Biochemist: A phenylalanine sits on a helix at the site of interest on our target, a bacterial DUF924 domain-containing protein. The binder is a nanobody, numbered sequentially along its chain.

Target: MQPWQPLITFWFGEETDDVTRAKRQAPLWWGKNSDTDALLASHFGELAAAAAAGELAHWADAAEGRLALILLLDQLPRNIHRGTPAAFAQDAKARDLCLKGLSLEADLALPPLGRVFFYLPLEHAESREQQARSVTLFEGLAAEQADGPARETFAGFADFARRHQVIVERFGRFPHRNAILGRQDTAEEAAFLLQPGSGF

Starting nanobody: EVQLVESGGGLVQPGRSLTLSCAASGFTVSGYLMGWYRQAPGKQRELVAAILRGLTHYADSVKGRFTISRDNAKNSIYLQMNSLRPEDTALYYCARGEPDGYRGDYYVWGQGTQVTVSS

In silico complex, binder last:
């Protein structure tokens, strides 16, 4: 058993149908819950720290190992360090793993829902260039799916990528991170932050 | 209708064991964060143990003494409480954690079952 398998199995579950899997995993993936955060910290916190320290770099030699590293650097810090700068501190490393993986076509060896998380570091980037690439990747992934519920599910992920792009195109960054990162709002950002859904 | 029904509370002596049960209806426990919480008089409700997809998490005060488990066939979760102490005296609640996309930490709660640990 590969060392990343417990994380992969936990994160994606055991459903084989993508529509059912996405529905069943949605509370974990997109929800906020402090007890879930504590559970993730207790089980994966040491692995996330090891990934941040560069100690697991060899996992990237396999497509699924690269995905596990991306989860440890992009997703888990957002749970474990919620509300602090540490939540975002590994974003650049996760993005580099994604970009290198794309040059190696490592994403194409993964199931479609694995590719969603493989691309998320680009959706999280405060970069107009990376946002545009994120949208292209998510739209392409959705277009690959059969008409019906599967395409609708992945079109939803592409819609979220476009919503992130709109914000970065407008402000050059994510205003909802300003308070956490100690960045001063512009007047336009302050007005935006009063709107529902400004922080996703 | 989602419901959680706790059972198994009672009066026990220090050092003894007790098993709490929580029967769920209206949903499947395996898909959710499930947990046991407790509230002693005059104190805030606190997490005792949580389970999600086979992974467990415990409050420091109960580690090594309490075990949470899940039985998918009975759609139930359990709390095995060993080496009970007077400080474990509380009303124990079963809860389902909800995704926080819209409402913060939101839980569906059972009615609670009283555990009293005293000589």
């Amino acid at each position: 058993m590969q060392p990343w398998q417990p994380l992969i199995t936990f994160w994606f579950g055991e459903e084989t149908d993508d529509v059912t899997r996405a529905k069943r995993q949605a509370p974990l993936w997109w929800g906020k819950n402090s007890d879930t955060d504590a559970l993730l910290a207790s089980h994966f916190g040491e692995l996330a720290a090891a990934a941040a320290a560069g100690e697991l770099a060899h996992w990237a030699d396999a497509a699924e190992g690269r995905l596990a590293l991306i989860l440890l650097l992009d997703q888990l810090p957002r749970n474990i360090h919620r509300g602090t700068p540490a939540a975002f501190a590994q974003d650049a490393k996760a993005r580099d793993l994604c970009l290198k993986g794309l040059s190696l076509e490592a994403d194409l060896a993964l199931p479609p829902l694995g590719r969603v998380f493989f691309y998320l570091p680009l959706e999280h980037a405060e970069s107009r260039e990376q946002q545009a690439r994120s949208v292209t990747l998510f739209e392409g992934l959705a277009a690959e799916q059969a008409d019906g519920p599967a395409r609708e599910t992945f079109a939803g992920f592409a819609d979220f990528a476009r919503r992130h792009q709109v914000i970065v195109e407008r402000f050059g960054r994510f205003p909802h991170r300003n308070a956490i990162l100690g960045r001063q709002d512009t007047a336009e950002e302050a007005a935006f932050l009063l709107q529902p859904g400004s922080g996703f | 209708e989602v419901q959680l029904v706790e059972s198994g509370g009672g009066l026990v002596q220090p050092g003894r064991s007790l098993t709490l049960s929580c029967a769920a209806s209206g949903f499947t426990v395996s898909g959710y964060l499930m947990g046991w919480y407790r509230q002693a008089p005059g104190k805030q409700r606190e997490l005792v143990a949580a389970i999600l997809r086979g992974l467990t998490h415990y409050a420091d005060s109960v580690k090594g003494r309490f075990t949470i488990s899940r039985d998918n066939a009975k759609n139930s979760i359990y709390l095995q409480m060993n080496s009970l102490r007077p400080e474990d005296t509380a009303l124990y609640y079963c809860a389902r954690g909800e995704p926080d996309g819209y409402r913060g930490d939101y839980y569906v709660w059972g009615q609670g079952t009283q555990v009293t640990v005293s000589s």

Structural biologist: The structures and binding effects here are all computed, and would take experiments to confirm. Each candidate is compared with the working design, the best nanobody so far.

Biochemist: What happens with Y107P, in CDR3?

Structural biologist: The starting nanobody has no reliable placement on the target, so its Tyr107 has no assignable partners. The edit is predicted to weaken binding. Placement remains uncertain, so contacts cannot say why.

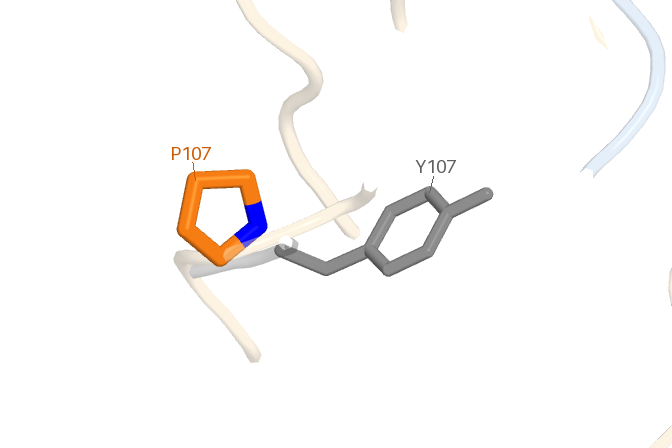
Y107P, with the old binder overlaid on the new pose, the old side chain gray and the new orange; target residues, blue in close-ups, are too distant to appear. Only one of the repeated predictions is pictured each time, with dashes for its possible hydrogen bonds; the description keeps to bonds found in a majority of the models.

Biochemist: And H57D, which puts an acid in CDR2?

Structural biologist: The partners of binder His57 are equally unknown. This candidate scores below the start, with no dependable pose to interpret.

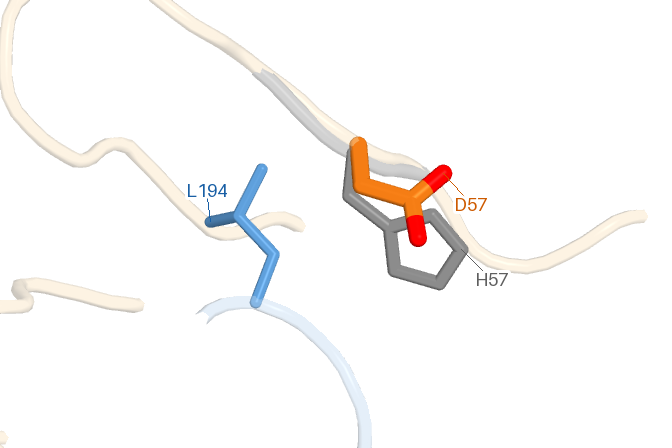
H57D near target Leu194, with the old binder overlaid on the new pose.

Biochemist: What about L55I, in the same loop?

Structural biologist: Binder Leu55 has no trustworthy contacts in the start either. Moving the side chain's branch point is predicted to weaken binding, and the complex stays unresolved.

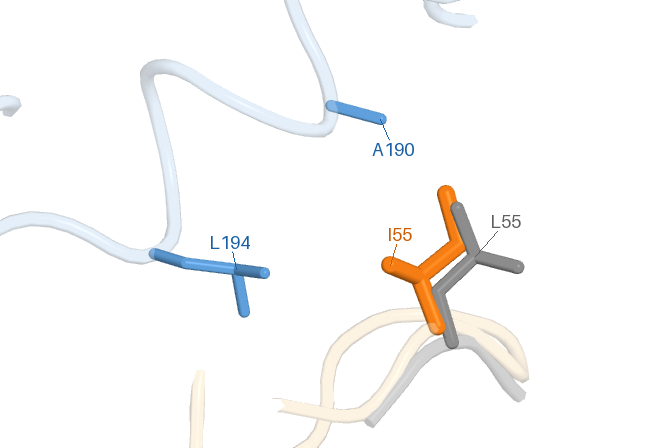
L55I overlaid near target Ala190 and Leu194.

Biochemist: How do G101R and Y107Q fare together?

Structural biologist: Neither original CDR3 residue can be located against the target. The pair scores below the start, again without a credible pose, and their effects cannot be separated.

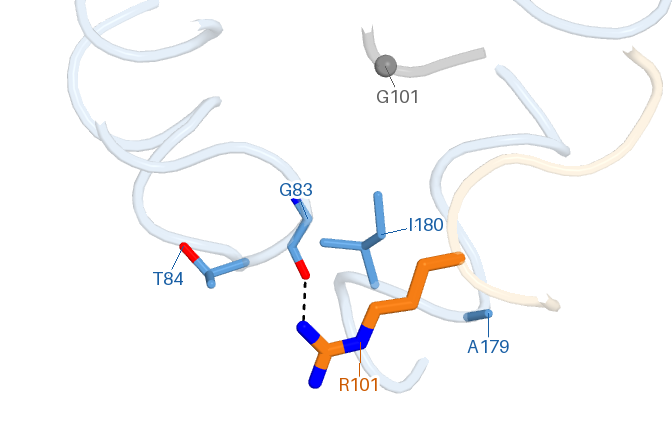
G101R overlaid near target Gly83, Thr84, Ala179 and Ile180.

Biochemist: And G31S in CDR1 with H57Y?

Structural biologist: The old contacts are again unknown. Adding a hydroxyl and a larger ring is predicted to weaken binding. No clear placement emerges, and the start remains the working design.

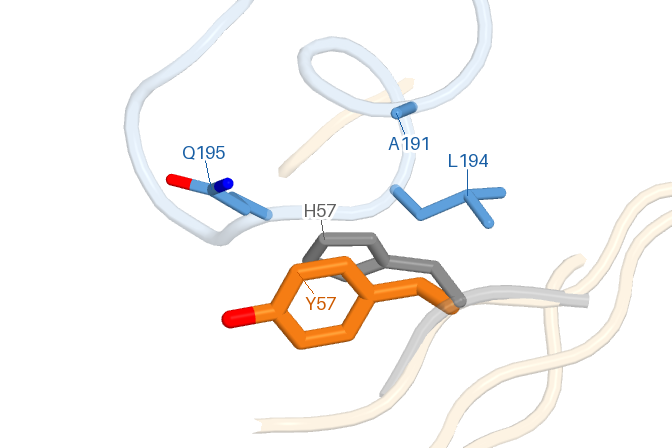
H57Y overlaid near target Ala191, Leu194 and Gln195.

Biochemist: What does H57R do?

Structural biologist: It replaces that same unplaced histidine, and it scores above the start, becoming the working design. The complex now has a credible pose, with binder Arg57 against target Ala38. Arginine's long, flexible stem may suit that small nonpolar surface better than a short acid or a rigid ring. No salt bridge appears, so I cannot credit the charge.

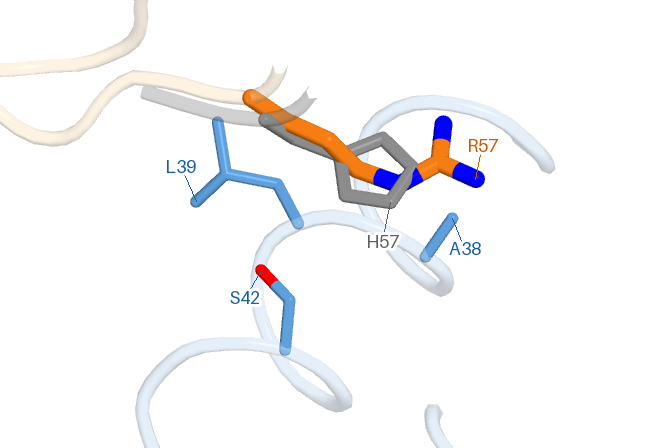
H57R beside target Ala38, Leu39 and Ser42.

Biochemist: With that carried forward, what about L55G and Y107F?

Structural biologist: Binder Leu55 nestles among target Phe10, Leu39, His43 and Phe44, while binder Tyr107 hydrogen-bonds to target Asp35. The candidate scores far below the working design and loses its defined pose. Stripping away a hydrophobic side chain and removing a hydroxyl could both contribute.

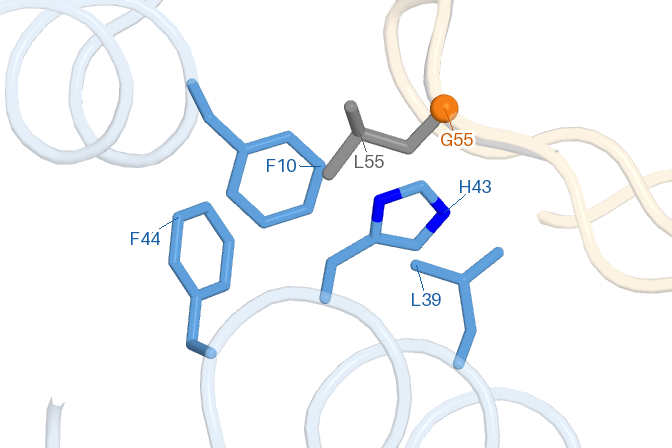
L55G overlaid on the earlier pose, among target Phe10, Leu39, His43 and Phe44.

Biochemist: And L52V with R57F, both in CDR2?

Structural biologist: Binder Leu52 rests against target Phe10 and Leu39, and binder Arg57 against target Ala38. These edits are predicted to weaken binding greatly, leaving the placement uncertain. Valine may fall short of the hydrophobic patch, or phenylalanine may be too rigid to replace arginine.

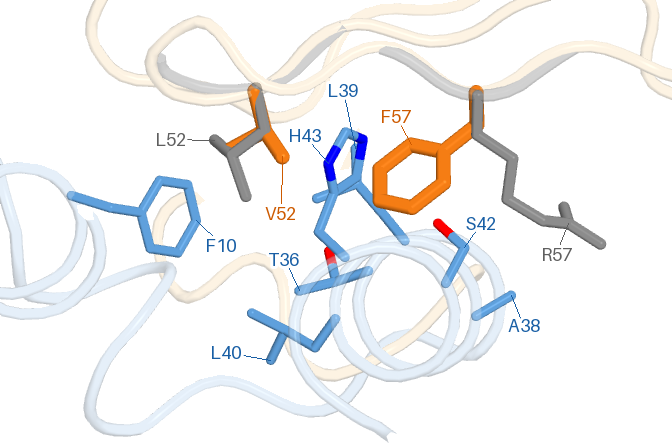
L52V and R57F overlaid on the earlier pose, near target Phe10, Ala38 and Leu39.

Biochemist: What about L52F alone?

Structural biologist: It changes the same leucine touching target Phe10 and Leu39, and scores far below the working design. With no reliable pose, I can only infer that the ring is too bulky or awkwardly shaped. Being hydrophobic seems insufficient here.

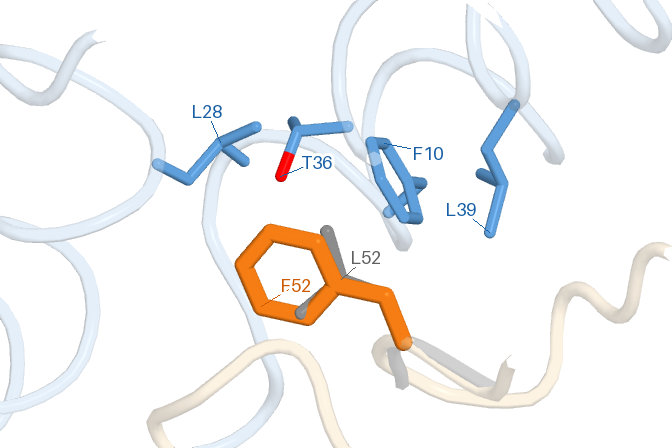
L52F with target Phe10, Leu28, Thr36 and Leu39.

Biochemist: How does D100A fare in CDR3?

Structural biologist: Binder Asp100 only grazes target Gly31 and Lys32. Alanine is predicted to weaken binding sharply, and the pose becomes doubtful. Such light contacts do not explain that. The aspartate might shape the loop or complement the lysine's charge.

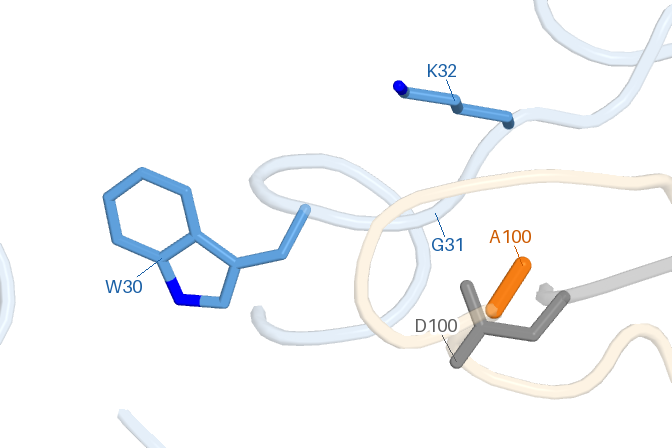
D100A near target Trp30, Gly31 and Lys32.

Biochemist: And the flanking edits, P99L and G101A?

Structural biologist: Binder Pro99 lies against target Pro27, and binder Gly101 brushes target Lys32. This candidate scores about level with the working design and is not kept. The leucine reaches target Pro27, Gly31, Lys32 and Asn33, and the alanine skims target Trp30 and Lys32. Meanwhile binder Leu33 loses contact with target Thr36, perhaps offsetting the added packing.

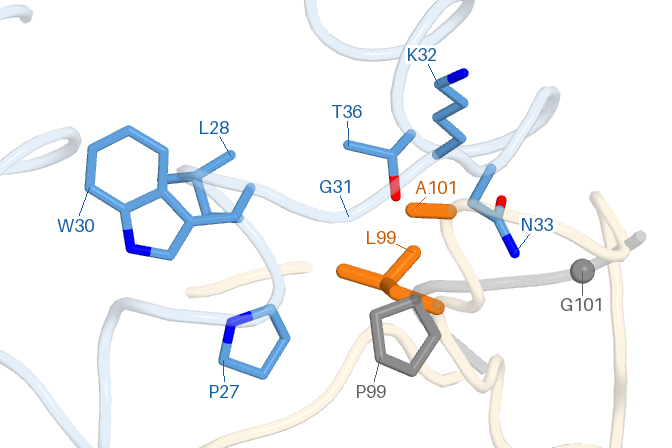
P99L and G101A near target Pro27, Trp30, Gly31, Lys32 and Asn33.

Biochemist: What about Y32T in CDR1 with D105R in CDR3?

Structural biologist: Binder Tyr32 lightly touches target Pro27. Binder Asp105 sits against target Ser34, hydrogen-bonding to its backbone and side chain. The pair scores far below the working design and cannot be placed reliably. A positive charge near target Lys32 may be unwelcome, though losing the tyrosine could also matter.

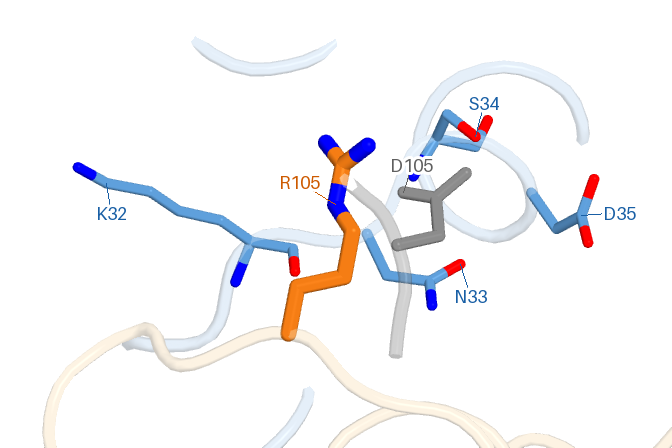
D105R overlaid on the earlier pose, near target Lys32, Asn33, Ser34 and Asp35.

Biochemist: And P99I with D105A?

Structural biologist: The proline meets target Pro27, and the aspartate bonds to target Ser34. Together the edits are predicted to weaken binding, and the new contacts are uncertain. Alanine probably gives up those hydrogen bonds with little packing in return, but isoleucine may share the blame.

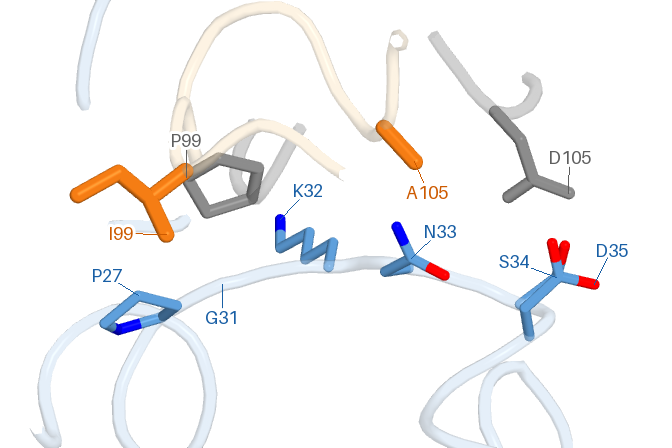
P99I and D105A near target Pro27, Asn33 and Ser34.

Biochemist: What comes of G97Q with D105T?

Structural biologist: Binder Gly97, in CDR3, just reaches target Asn33, next to the serine held by binder Asp105. The candidate scores far below the working design, without a dependable pose. Glutamine might crowd the base of the loop, or threonine might fail to reproduce aspartate's bonds.

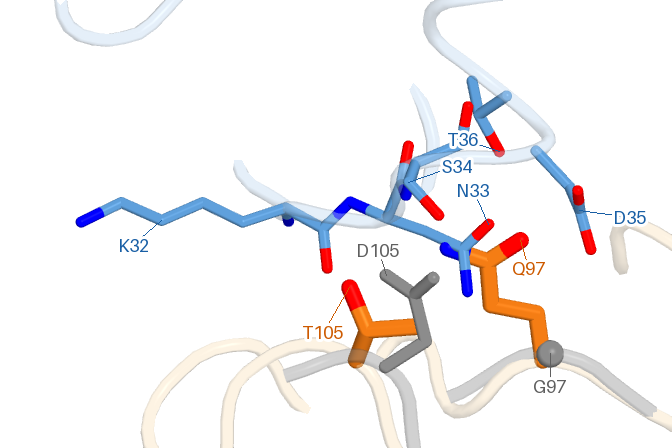
G97Q and D105T overlaid on the earlier pose, near target Asn33, Ser34 and Asp35.

Biochemist: What about R53Y, in CDR2?

Structural biologist: Binder Arg53 lies against target Phe10 and Gln25, hydrogen-bonding to the latter. Tyrosine is predicted to strengthen binding and joins the working design. It preserves those contacts, reaches target Leu28 and hydrogen-bonds to the backbone of target Arg24. Binder Ser30 also gains a hydrogen bond to that arginine. The ring plausibly extends the hydrophobic packing while its hydroxyl serves the polar rim.

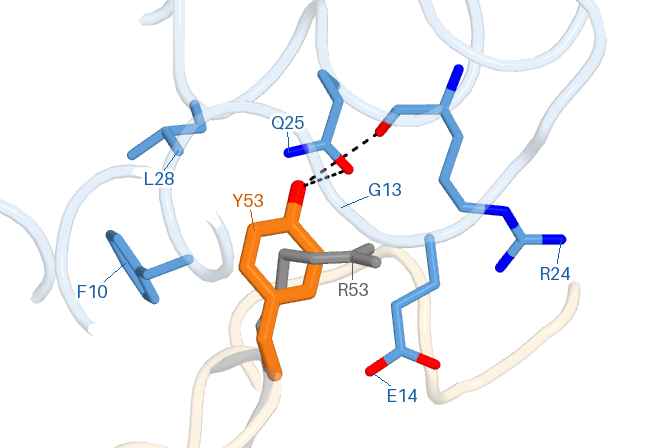
R53Y among target Phe10, Arg24, Gln25 and Leu28.

Biochemist: And P99W with D105Y?

Structural biologist: Binder Pro99 still touches target Pro27, and binder Asp105 hydrogen-bonds to target Ser34. This candidate scores above the working design, so both edits are kept. The tryptophan covers target Ala26, Pro27, Trp30 and Gly31, while the tyrosine meets target Pro27, Gly31 and Asn33. Binder Arg103 gains a backbone-to-backbone hydrogen bond with target Lys32, although their positive charges come close.

Binder Ser30 loses its bond to target Arg24, and binder Leu33 its contact with target Asp35. Broad rings over proline and glycine may repay these losses and the missing serine bond, but neither edit can be credited alone.

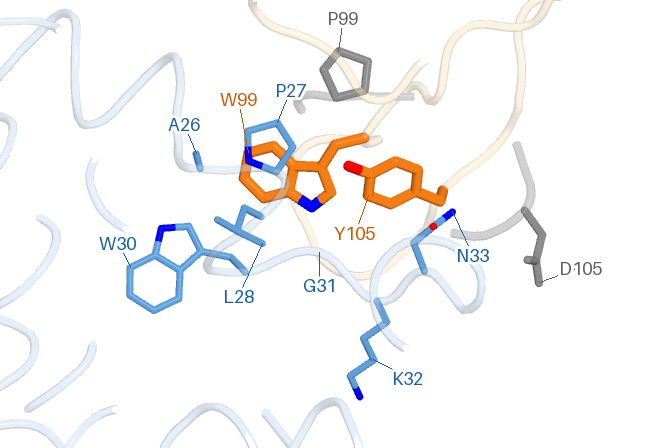
P99W and D105Y near target Ala26, Pro27, Trp30, Gly31 and Asn33, with the old binder overlaid on the new pose.

Biochemist: What does L55G do by itself?

Structural biologist: Binder Leu55 still sits among target Phe10, Leu39, His43 and Phe44. Glycine is predicted to weaken binding greatly, and no reliable pose survives. This isolates the edit and suggests that the leucine anchors CDR2, though glycine's flexibility could add to the cost.

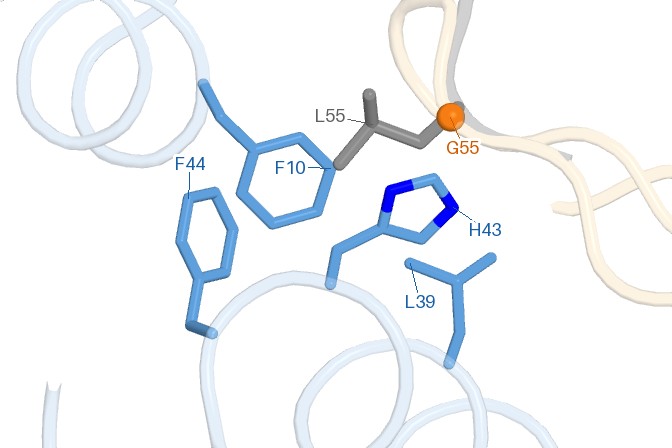
L55G overlaid on the earlier pose, beside target Phe10, Leu39, His43 and Phe44.

Biochemist: Which design comes out best overall?

Structural biologist: The one carrying R53Y, H57R, P99W and D105Y. It scores far above the start, with a confidently predicted interface.

Its sequence: EVQLVESGGGLVQPGRSLTLSCAASGFTVSGYLMGWYRQAPGKQRELVAAILYGLTRYADSVKGRFTISRDNAKNSIYLQMNSLRPEDTALYYCARGEWDGYRGYYYVWGQGTQVTVSS

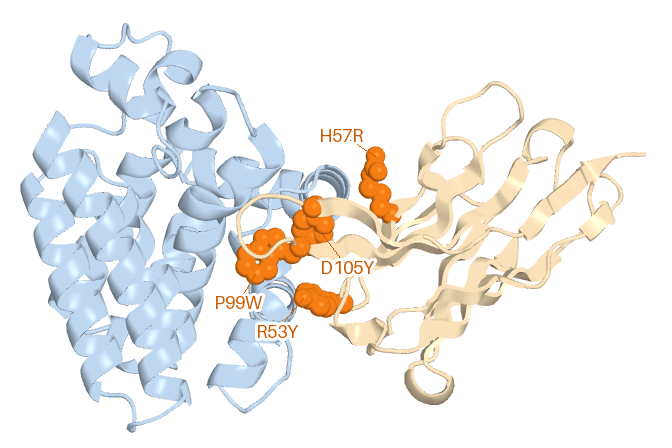
The final complex, with the target pale blue, the binder pale orange and side chains differing from the start as orange spheres.

Biochemist: So what does this target want from a binder?

Structural biologist: The predictions favor closely fitted hydrophobic packing around target Phe10, supplied by binder Leu52, Tyr53 and Leu55, with the tyrosine also making hydrogen bonds. Beside target Ala38, arginine is the preferred residue among those tried at binder position 57.

In CDR3, they favor the aromatic pair Trp99 and Tyr105 over target Pro27 and Gly31. Polar contacts complete the modelled interface, though their individual worth is untested. Binder Tyr37 and Tyr107 hydrogen-bond to target Asp35, the backbone of binder Thr56 to target His43, and binder Arg103 to the backbone of target Gly199 and Phe200.

On the binder, the predictions argue against glycine at 55, phenylalanine at 52 and alanine at 100, and, with less structural support, against isoleucine at 55, aspartate at 57 and proline at 107. They favor keeping both CDR2 leucines and placing aromatic bulk where it can spread across the target's surface.